# Reading side-chain swaps in an antibody against a CPCC domain protein

The target is a cysteine-rich CPCC domain-containing protein from Streptomyces.

Target sequence: MRSAEDEDVCRVCGYTDGDLFFEDTWPTHIICPCCSWESGTQALGLEGTREYRGYWTGQGAPWFSPLARPKDWDLLAQLQNIPPHWR

Starting antibody Fv, with heavy (HC) and light (LC) chains each numbered sequentially: VH: QVQLVQSGAEVKKPGASVKVSCKGSGYTFTKKFMHWVRQAPGQRLEWIGEIFPTLNEGKYNQKFKGRVTLTVDISASTAYMELSSLRSEDTAVYYCARLQITPDTAVYFDIWGQGTLVTVSS VL: DVVMTQSPLSLPVTPGEPASISCRSSQSNPSKRRLNRLNWYLQKPGQSPQLLIYGVSNRFSGVPDRFSGSGSGTDFTLKISRVEAEDVGVYYCMQEIKTIYTFGQGTKVEIK

Predicted complex (target, then binder):
Amino acid sequence: MRSAEDEDVCRVCGYTDGDLFFEDTWPTHIICPCCSWESGTQALGLEGTREYRGYWTGQGAPWFSPLARPKDWDLLAQLQNIPPHWR
Amino acid sequence: QVQLVQSGAEVKKPGASVKVSCKGSGYTFTKKFMHWVRQAPGQRLEWIGEIFPTLNEGKYNQKFKGRVTLTVDISASTAYMELSSLRSEDTAVYYCARLQITPDTAVYFDIWGQGTLVTVSS
Amino acid sequence: DVVMTQSPLSLPVTPGEPASISCRSSQSNPSKRRLNRLNWYLQKPGQSPQLLIYGVSNRFSGVPDRFSGSGSGTDFTLKISRVEAEDVGVYYCMQEIKTIYTFGQGTKVEIK
Repeated sequence: MRSAEDEDVCRVCGYTDGDLFFEDTWPTHIICPCCSWESGTQALGLEGTREYRGYWTGQGAPWFSPLARPKDWDLLAQLQNIPPHWR
Repeated sequence: QVQLVQSGAEVKKPGASVKVSCKGSGYTFTKKFMHWVRQAPGQRLEWIGEIFPTLNEGKYNQKFKGRVTLTVDISASTAYMELSSLRSEDTAVYYCARLQITPDTAVYFDIWGQGTLVTVSS
Repeated sequence: DVVMTQSPLSLPVTPGEPASISCRSSQSNPSKRRLNRLNWYLQKPGQSPQLLIYGVSNRFSGVPDRFSGSGSGTDFTLKISRVEAEDVGVYYCMQEIKTIYTFGQGTKVEIK
């Protein structure tokens, strides 16, 4: 059951597949298949999140798990998913 | 080599508190969750909670919430589990264990401490 | 609360014969990406637990290939194809659901 404090969007890159990065404010220990960000262990604050996003995009926004990449993937469209607070 | 080394055995009276330490070495301590698990004599393993070193906040099994506190001293690469208001049924071996996460998001405890026997008796 | 139930609780075996241990969860993991959060641990006499199988079916480094895991949903199985004397101990399944970790009761494997 989902709660209002769940997060199903990667704070770094905006990836979502319906699963949770945070469940009831606590990290679920999953790794974003797009940017490789791990919930709970990396870049916990806004400044760190932005720094990691800059690094990832600077490397060409590579997919950590290429099999998860949609065929018509659009980086800019995905970045729009990032919650405003994490931008 | 990765190791988790725990503090020595403790004997306590009911109502007291105990604080068990777990020192990690051979890995970047601040990058991994630390978990605590206990085992009463002849009983199953029982998860107590987890903590991430840089947050210094814990997630707890609700059975222990209110009596257990997990903390970390980053400079010492050491995690602590404190259990208060001890009862005889808290007699157990207490383990620390390191969480690993795979790219396909499986989770598991790959390294365990040697265990710390806590005996609660009047 | 999640309850993990193992069967059998005691398993005397003859060396060289197979062994099978069942683990049943009272709940399936509601997260499709976290369905693989079922592990098997062995606690040999007088030792800390050690990981055998993670992600339902993956052998941990150094674990002999006579150990195998399988299952899905709420039903999981650990098999030992040919039990050896060094396999004696208590086997635990563990599942993570909603960031809570739950162990089964344990299955004590002994040489008879």

Every structure and change in binding described here is predicted, and none is measured.

## 1. HC Thr102Arg

What does a long, positive side chain do in CDR-H3, with HC Thr102Arg? Computed binding stays about level, and the starting design remains the running best. Threonine and arginine both only graze target Ile31, so the added charge finds no partner. Elsewhere, LC Arg34 loses its salt bridge to target Asp19 at no evident cost.

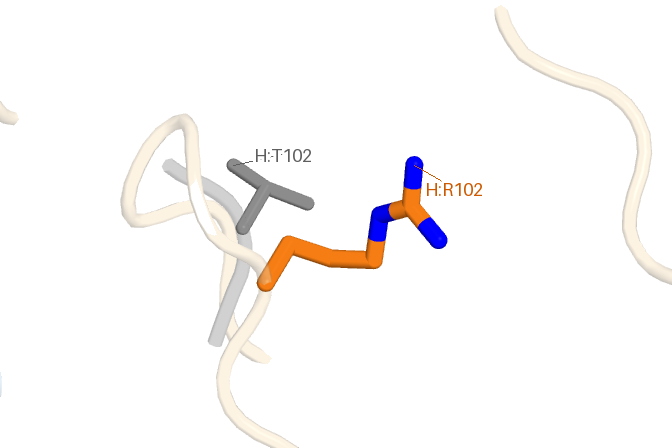
HC Thr102Arg, with the old side chain gray and the new one orange; target residues, blue in close-ups, are too distant to appear here. In every panel, a dashed line is a polar contact in that particular model; a bond that most other predictions lack is treated as absent in the text.

## 2. HC Lys59Leu

How does the CDR-H2 swap HC Lys59Leu fare? The modelled interaction gets weaker, so lysine stays. It lies against target Trp26, whereas the leucine candidate cannot be placed reliably. A long side chain with a positive tip may suit that aromatic ring better than a shorter, branched one.

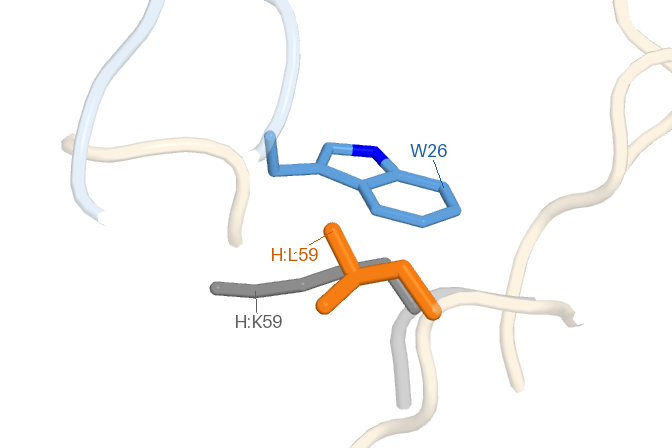
HC Lys59Leu beside target Trp26.

## 3. HC Glu57Asp, HC Ile101Leu and LC Arg37Asn

What happens when HC Glu57Asp in CDR-H2, HC Ile101Leu in CDR-H3 and LC Arg37Asn in CDR-L1 come together? The calculation disfavors the set, and it is dropped.

In the running best, HC Glu57 skims target Trp26, HC Ile101 rests on target His29, Ile31 and Glu38, and LC Arg37 hydrogen-bonds to the target backbone at Thr28 and His29. Asparagine may be too short to reach that backbone, but the new geometry is uncertain and no swap can be singled out.

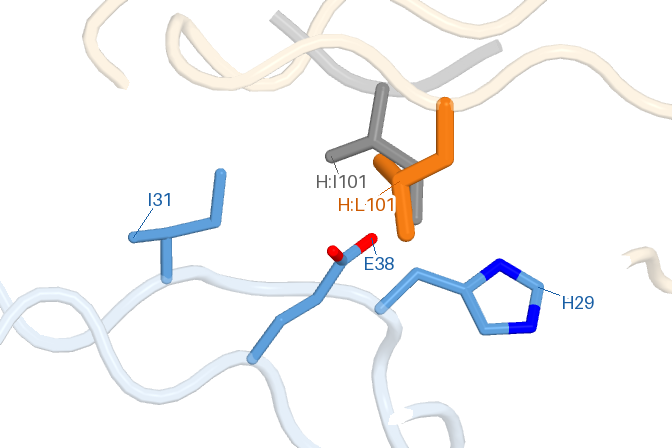
HC Ile101Leu with target His29, Ile31 and Glu38.

## 4. HC Glu50Asn and HC Phe52Tyr

How does CDR-H2 respond to HC Glu50Asn with HC Phe52Tyr? Computed binding goes down sharply, and neither is kept. HC Glu50 hydrogen-bonds to target Trp26 and His29, while HC Phe52 sits against target Thr41 and Leu44. With no dependable structure for the candidate, the cost could come from the lost charge, the added hydroxyl or both.

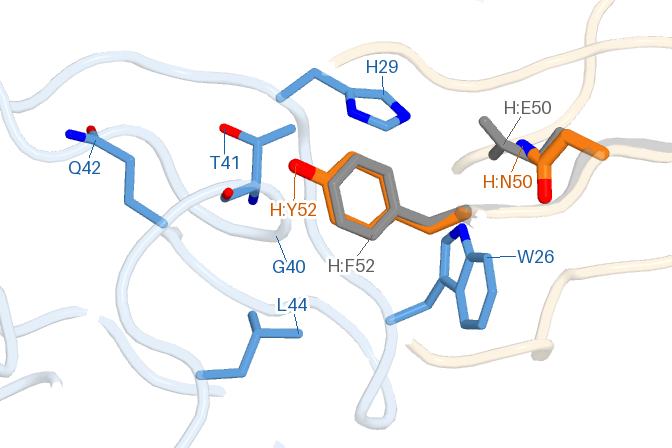
HC Glu50Asn and Phe52Tyr laid onto the earlier pose, with target Trp26, His29, Thr41 and Leu44 among the residues drawn.

## 5. HC Leu55Trp, HC Ile101Asn and LC Arg37Tyr

What is the net effect of HC Leu55Trp in CDR-H2, joined by HC Ile101Asn and LC Arg37Tyr? Predicted affinity hardly moves, and the running best stands.

HC residue 55 leaves target Leu44 for Trp26, Pro27 and Gly40. HC Asn101 hydrogen-bonds to target Glu38 and the His29 backbone, and LC Lys32 gains bonds to target Asp17 and Asp19. However, LC Tyr37 holds no lasting contact, and LC Arg34 loses its salt bridges to target Asp19 and Glu23. Gains and losses plausibly cancel, so a level outcome can hide considerable rearrangement.

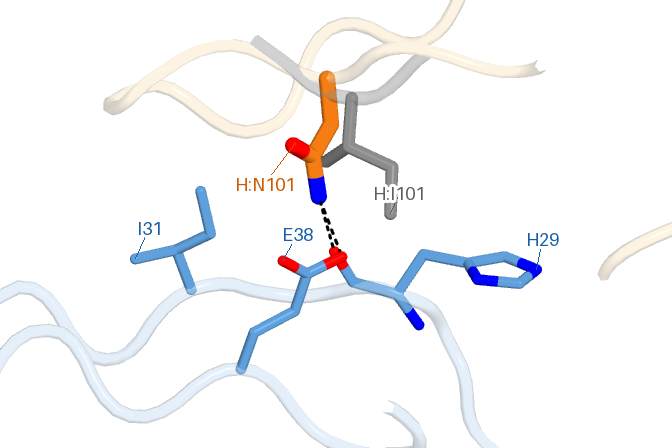
HC Ile101Asn with target His29, Ile31 and Glu38.

## 6. HC Ile101Thr and HC Thr105Asn

What if CDR-H3 becomes more polar through HC Ile101Thr and HC Thr105Asn? The pair is expected to enhance affinity, and this candidate becomes the running best.

HC Thr101 still touches target His29 and Glu38, and now hydrogen-bonds to the glutamate, which isoleucine cannot do. HC Asn105 stays against target Ile30 and adds a bond to the Ile31 backbone. These polar links to the target's strands seem to outweigh the loss of the LC Arg33 bond to that backbone and the LC Arg34 bridge to target Asp19. Credit belongs to the pair.

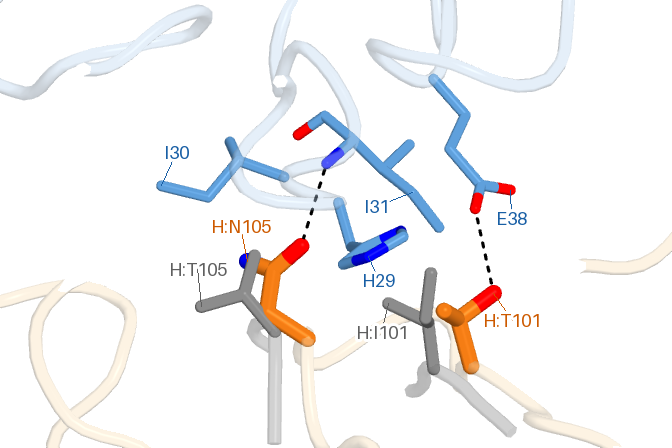
HC Ile101Thr and Thr105Asn with target His29, Ile30, Ile31 and Glu38.

## 7. HC Thr101Gly, HC Thr102Ile and LC Ser31Asn

Where do HC Thr101Gly, HC Thr102Ile and the CDR-L1 swap LC Ser31Asn lead? They are predicted to destabilize the complex greatly and are discarded. Glycine has no hydroxyl to offer target Glu38, and asparagine may disturb the hydrogen bond from LC Ser31 to target Asp19. HC Thr102 has only a glancing contact to lose. No trustworthy pose emerges to separate these possibilities.

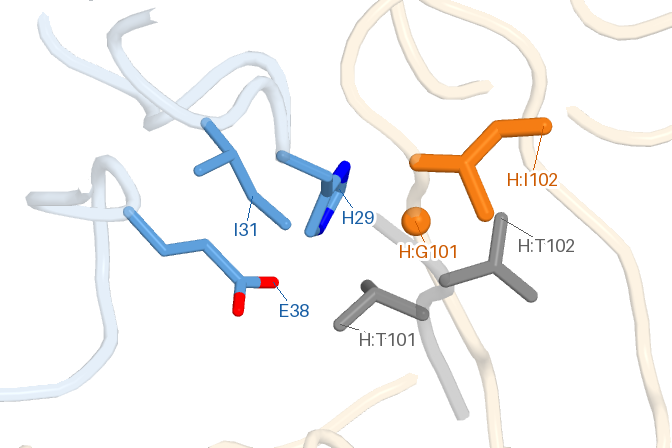
HC Thr101Gly and Thr102Ile with target His29, Ile31 and Glu38.

## 8. LC Arg34Gln

What comes of removing a CDR-L1 charge with LC Arg34Gln? Computed binding goes down, so arginine is retained. It forms a salt bridge with target Glu23 and lies along Thr28 and Ile30, while glutamine makes no persistent contact. Both charge and reach probably matter, and a new contact between HC Thr101 and target Ile31 does not make up the difference.

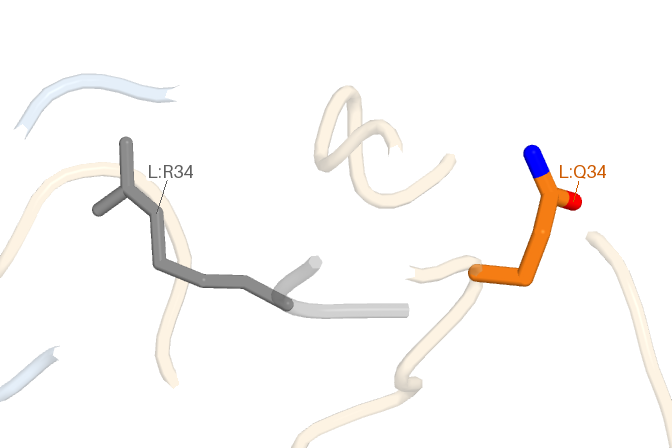
LC Arg34Gln, with the old binder laid onto the new pose and no target residue near enough to draw.

## 9. LC Arg37Tyr

How does LC Arg37Tyr behave on its own? It is expected to reduce affinity and is not adopted. Arginine hydrogen-bonds to the backbone of target Thr28, whereas tyrosine settles on nothing. LC Arg34 picks up that backbone bond but gives up target Glu23, and HC Thr101 shifts its packing from target His29 and Glu38 to Ile31. The companion swaps in candidate 5 may have masked a similar cost.

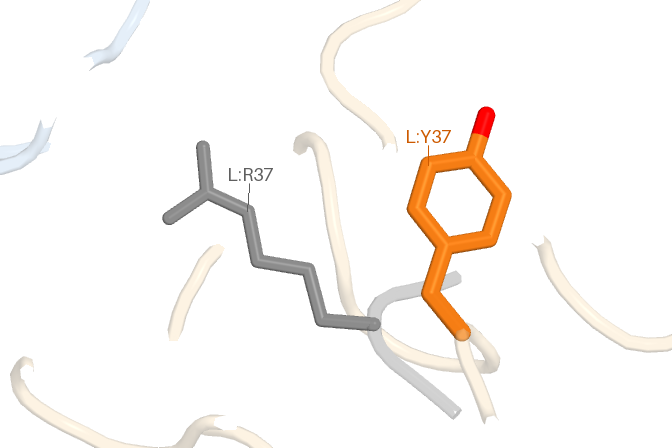
LC Arg37Tyr, with the old binder superimposed on the new pose and no target residue within drawing range.

## 10. HC Glu50Asp, HC Leu55Phe and LC Arg37Lys

HC Glu50Asp, HC Leu55Phe and LC Arg37Lys each preserve charge, so what do they do together? The modelled interaction gets much weaker, and all are left behind.

The original residues engage target Trp26 and His29 (HC Glu50), Trp26 and Leu44 (HC Leu55), and the Thr28 backbone (LC Arg37). Their replacements cannot be located with confidence, which leaves the cause open. Swaps within a chemical family still change length and shape.

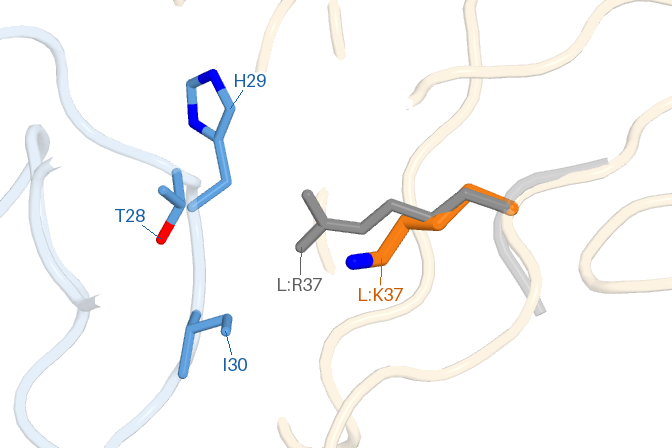
LC Arg37Lys laid onto the earlier pose, near target Thr28, His29 and Ile30.

## 11. HC Thr101Arg and LC Arg37Ser

What if one chain gains an arginine and the other loses one, through HC Thr101Arg and LC Arg37Ser? This candidate is strongly disfavored by the calculation and set aside. Arginine could in principle pair with target Glu38, but it may be too bulky where threonine fits beside target His29. Serine probably falls short of the target Thr28 backbone. Both ideas are inferences, since the binding mode is unresolved.

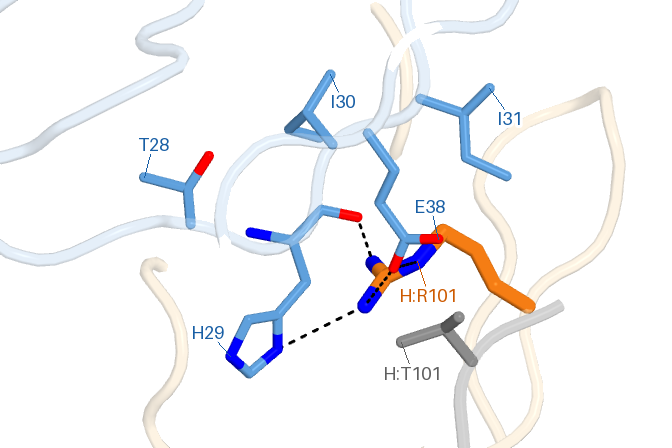
HC Thr101Arg with target Thr28, His29, Ile30, Ile31 and Glu38.

## 12. HC Phe33Tyr, HC Glu50Asp and LC Tyr101Phe

What follows from HC Phe33Tyr in CDR-H1, HC Glu50Asp in CDR-H2 and LC Tyr101Phe in CDR-L3? Computed binding goes up, and all three enter the running best.

HC Tyr33 keeps a ring against target His29, Gly40 and Thr41 and adds a hydrogen bond to the Gly40 backbone. The shorter HC Asp50 lets go of target Trp26 and His29, and LC residue 101 loses its faint touch on target His29. The new bond is an appealing explanation, although no swap is tested alone. Aspartate at HC 50, also present in candidate 10, is evidently tolerated in this company.

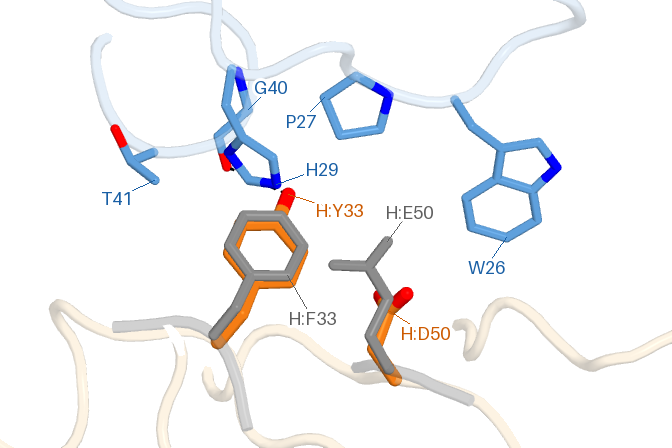
HC Phe33Tyr and Glu50Asp with target Trp26, Pro27, His29, Gly40 and Thr41.

## 13. HC Tyr33Ile

What does trading the ring for a branched side chain, HC Tyr33Ile, do? It is expected to reduce affinity severely, so tyrosine stays. Isoleucine touches only target His29, losing the packing on Gly40 and Thr41 along with the backbone bond. HC Asp50 and Phe52 gain contacts with target Trp26, but these do not compensate. The ring's breadth appears important for spanning this surface.

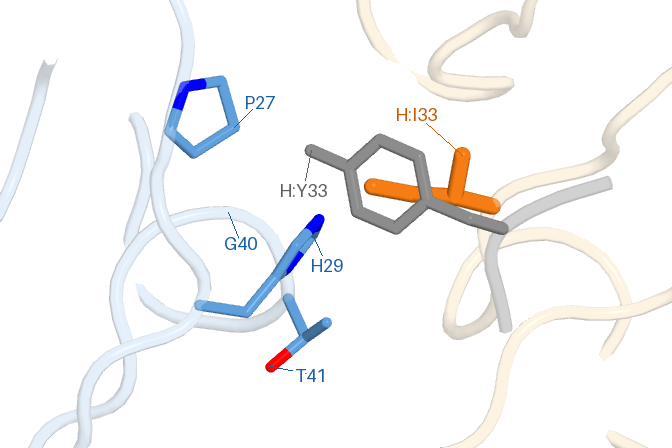
HC Tyr33Ile with target Pro27, His29, Gly40 and Thr41.

## 14. HC Gly58Lys, HC Thr101Ser and LC Arg33Gln

How does a candidate with HC Gly58Lys in CDR-H2, HC Thr101Ser and LC Arg33Gln in CDR-L1 compare? Computed binding goes down steeply, and the running best is unchanged.

LC Arg33 forms a salt bridge with target Asp17, hydrogen-bonds to Tyr15 and lies against Asp19 and Ile30. Glutamine cannot supply that charge pairing. Serine also removes a methyl group near target His29 and Glu38, and lysine adds bulk near Trp26. Without a reliable pose, any of them could contribute.

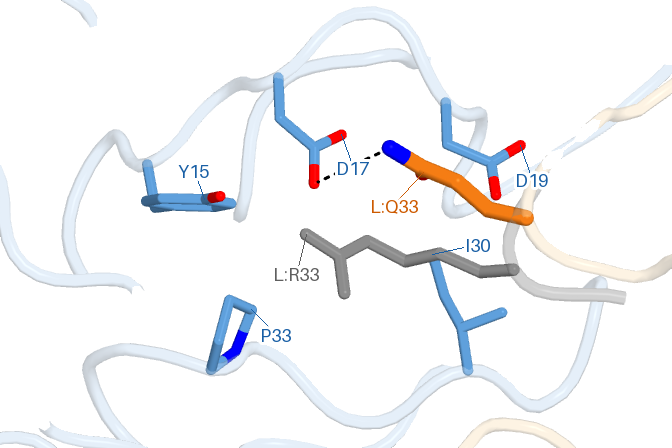
LC Arg33Gln with target Tyr15, Asp17, Asp19, Ile30 and Pro33.

## 15. HC Phe52Gln and LC Arg37Gln

What about a glutamine in each chain, HC Phe52Gln and LC Arg37Gln? The pair is predicted to destabilize the complex substantially and goes no further. One swap puts a polar amide where a ring meets target Thr41 and Leu44, and the other shortens the side chain that reaches the target Thr28 backbone. Either could hurt, and the modelled arrangement is too uncertain to say which.

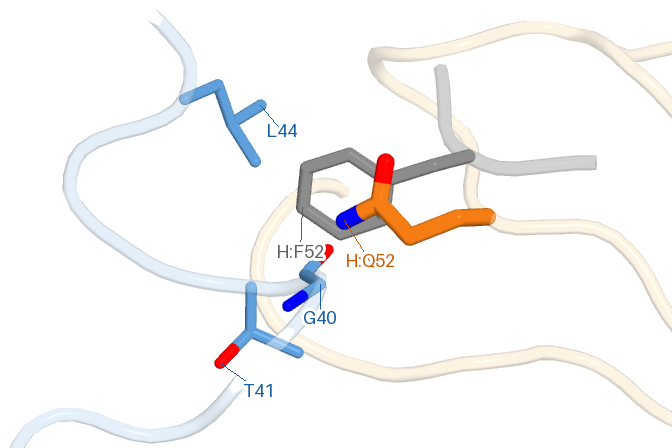
HC Phe52Gln with target Gly40, Thr41 and Leu44.

## 16. HC Phe52Ile

And how does the same CDR-H2 position take HC Phe52Ile? The modelled interaction gets stronger, making this the running best. Isoleucine nestles against target Trp26 and Pro27 instead of Thr41 and Leu44. HC Asp50 now packs against and hydrogen-bonds to target Trp26, and LC Lys32 leans on target Asp17. A smaller hydrophobic residue may let the loop fit more closely around the tryptophan. Compare candidate 13: the effect of replacing a ring with isoleucine depends on the site.

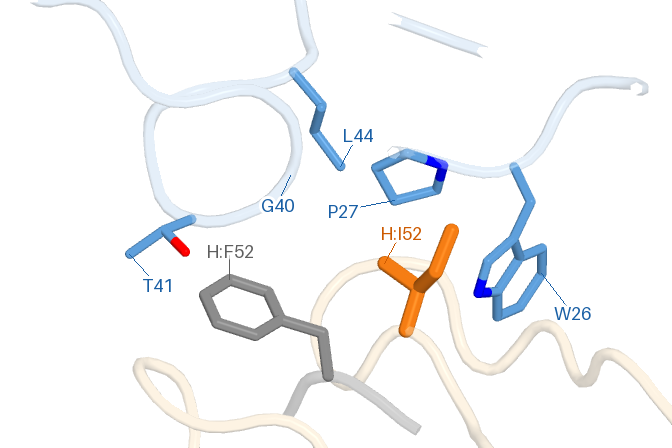
HC Phe52Ile with target Trp26, Pro27, Gly40, Thr41 and Leu44.

## 17. HC Asp50Glu, HC Glu57Phe and HC Pro103Ser

What results from HC Asp50Glu and HC Glu57Phe in CDR-H2, plus HC Pro103Ser in CDR-H3? The calculation disfavors them, and none is carried forward.

HC Glu50 engages target Trp26 as aspartate does, and HC Phe57 adds packing there. HC Ser103, like proline, only brushes target Ile31 and Phe64. These local contacts do not explain the decline, although LC Lys32 losing its packing and salt bridge with target Asp17 might.

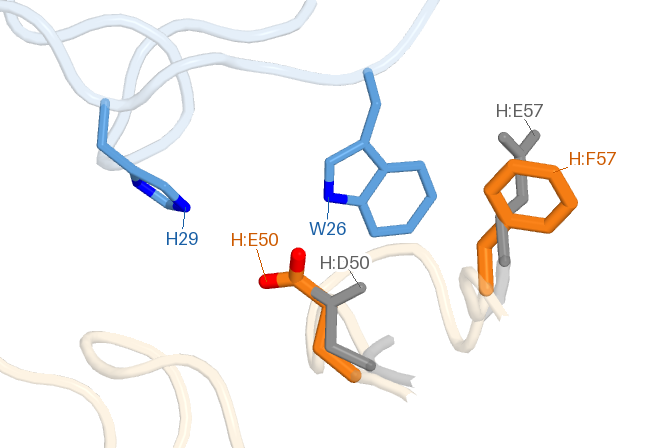
HC Asp50Glu and Glu57Phe with target Trp26 and His29.

## The resulting design and what the target prefers

Candidate 16 is the best overall, with much stronger predicted binding than the start. It carries HC Phe33Tyr, Glu50Asp, Phe52Ile, Ile101Thr and Thr105Asn, together with LC Tyr101Phe.

Its sequence: VH: QVQLVQSGAEVKKPGASVKVSCKGSGYTFTKKYMHWVRQAPGQRLEWIGDIIPTLNEGKYNQKFKGRVTLTVDISASTAYMELSSLRSEDTAVYYCARLQTTPDNAVYFDIWGQGTLVTVSS VL: DVVMTQSPLSLPVTPGEPASISCRSSQSNPSKRRLNRLNWYLQKPGQSPQLLIYGVSNRFSGVPDRFSGSGSGTDFTLKISRVEAEDVGVYYCMQEIKTIFTFGQGTKVEIK

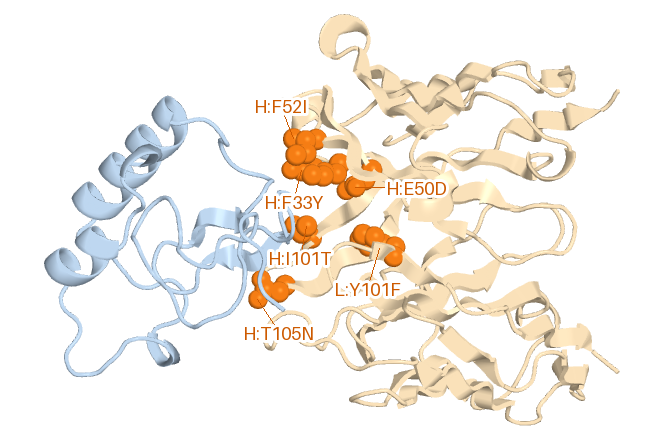
The whole final complex, with the target pale blue, the binder pale orange and side chains that differ from the start as orange spheres.

Around target Trp26, Pro27, His29 and Gly40, the predictions favor close packing supported by hydrogen bonds. The clearest preferences are an aromatic ring at HC 33, where tyrosine also bonds to the target backbone, and a compact hydrophobic isoleucine at HC 52. An acid at HC 50 bonds to target Trp26, while HC Lys59 lies against that ring and pairs with target Asp24. HC Leu55 and Leu99 cover target Leu44 and His29, respectively.

Along the target's strands, the calculation favors small polar side chains, with HC Thr101 and Asn105 supported as a pair that bonds to target Glu38 and the Ile31 backbone. Near the acidic loop it favors a positive CDR-L1: LC Lys32 and Arg33 pair with target Asp17, LC Arg34 pairs with target Glu23, and LC Arg37 reaches the target Thr28 backbone. LC Ser31 adds a bond to target Asp19.

Single swaps argue against isoleucine at HC 33, leucine at HC 59, glutamine at LC 34 and tyrosine at LC 37. Glycine or arginine at HC 101 and glutamine at HC 52 or LC 33 also look risky in the predictions, though they appear only alongside other swaps.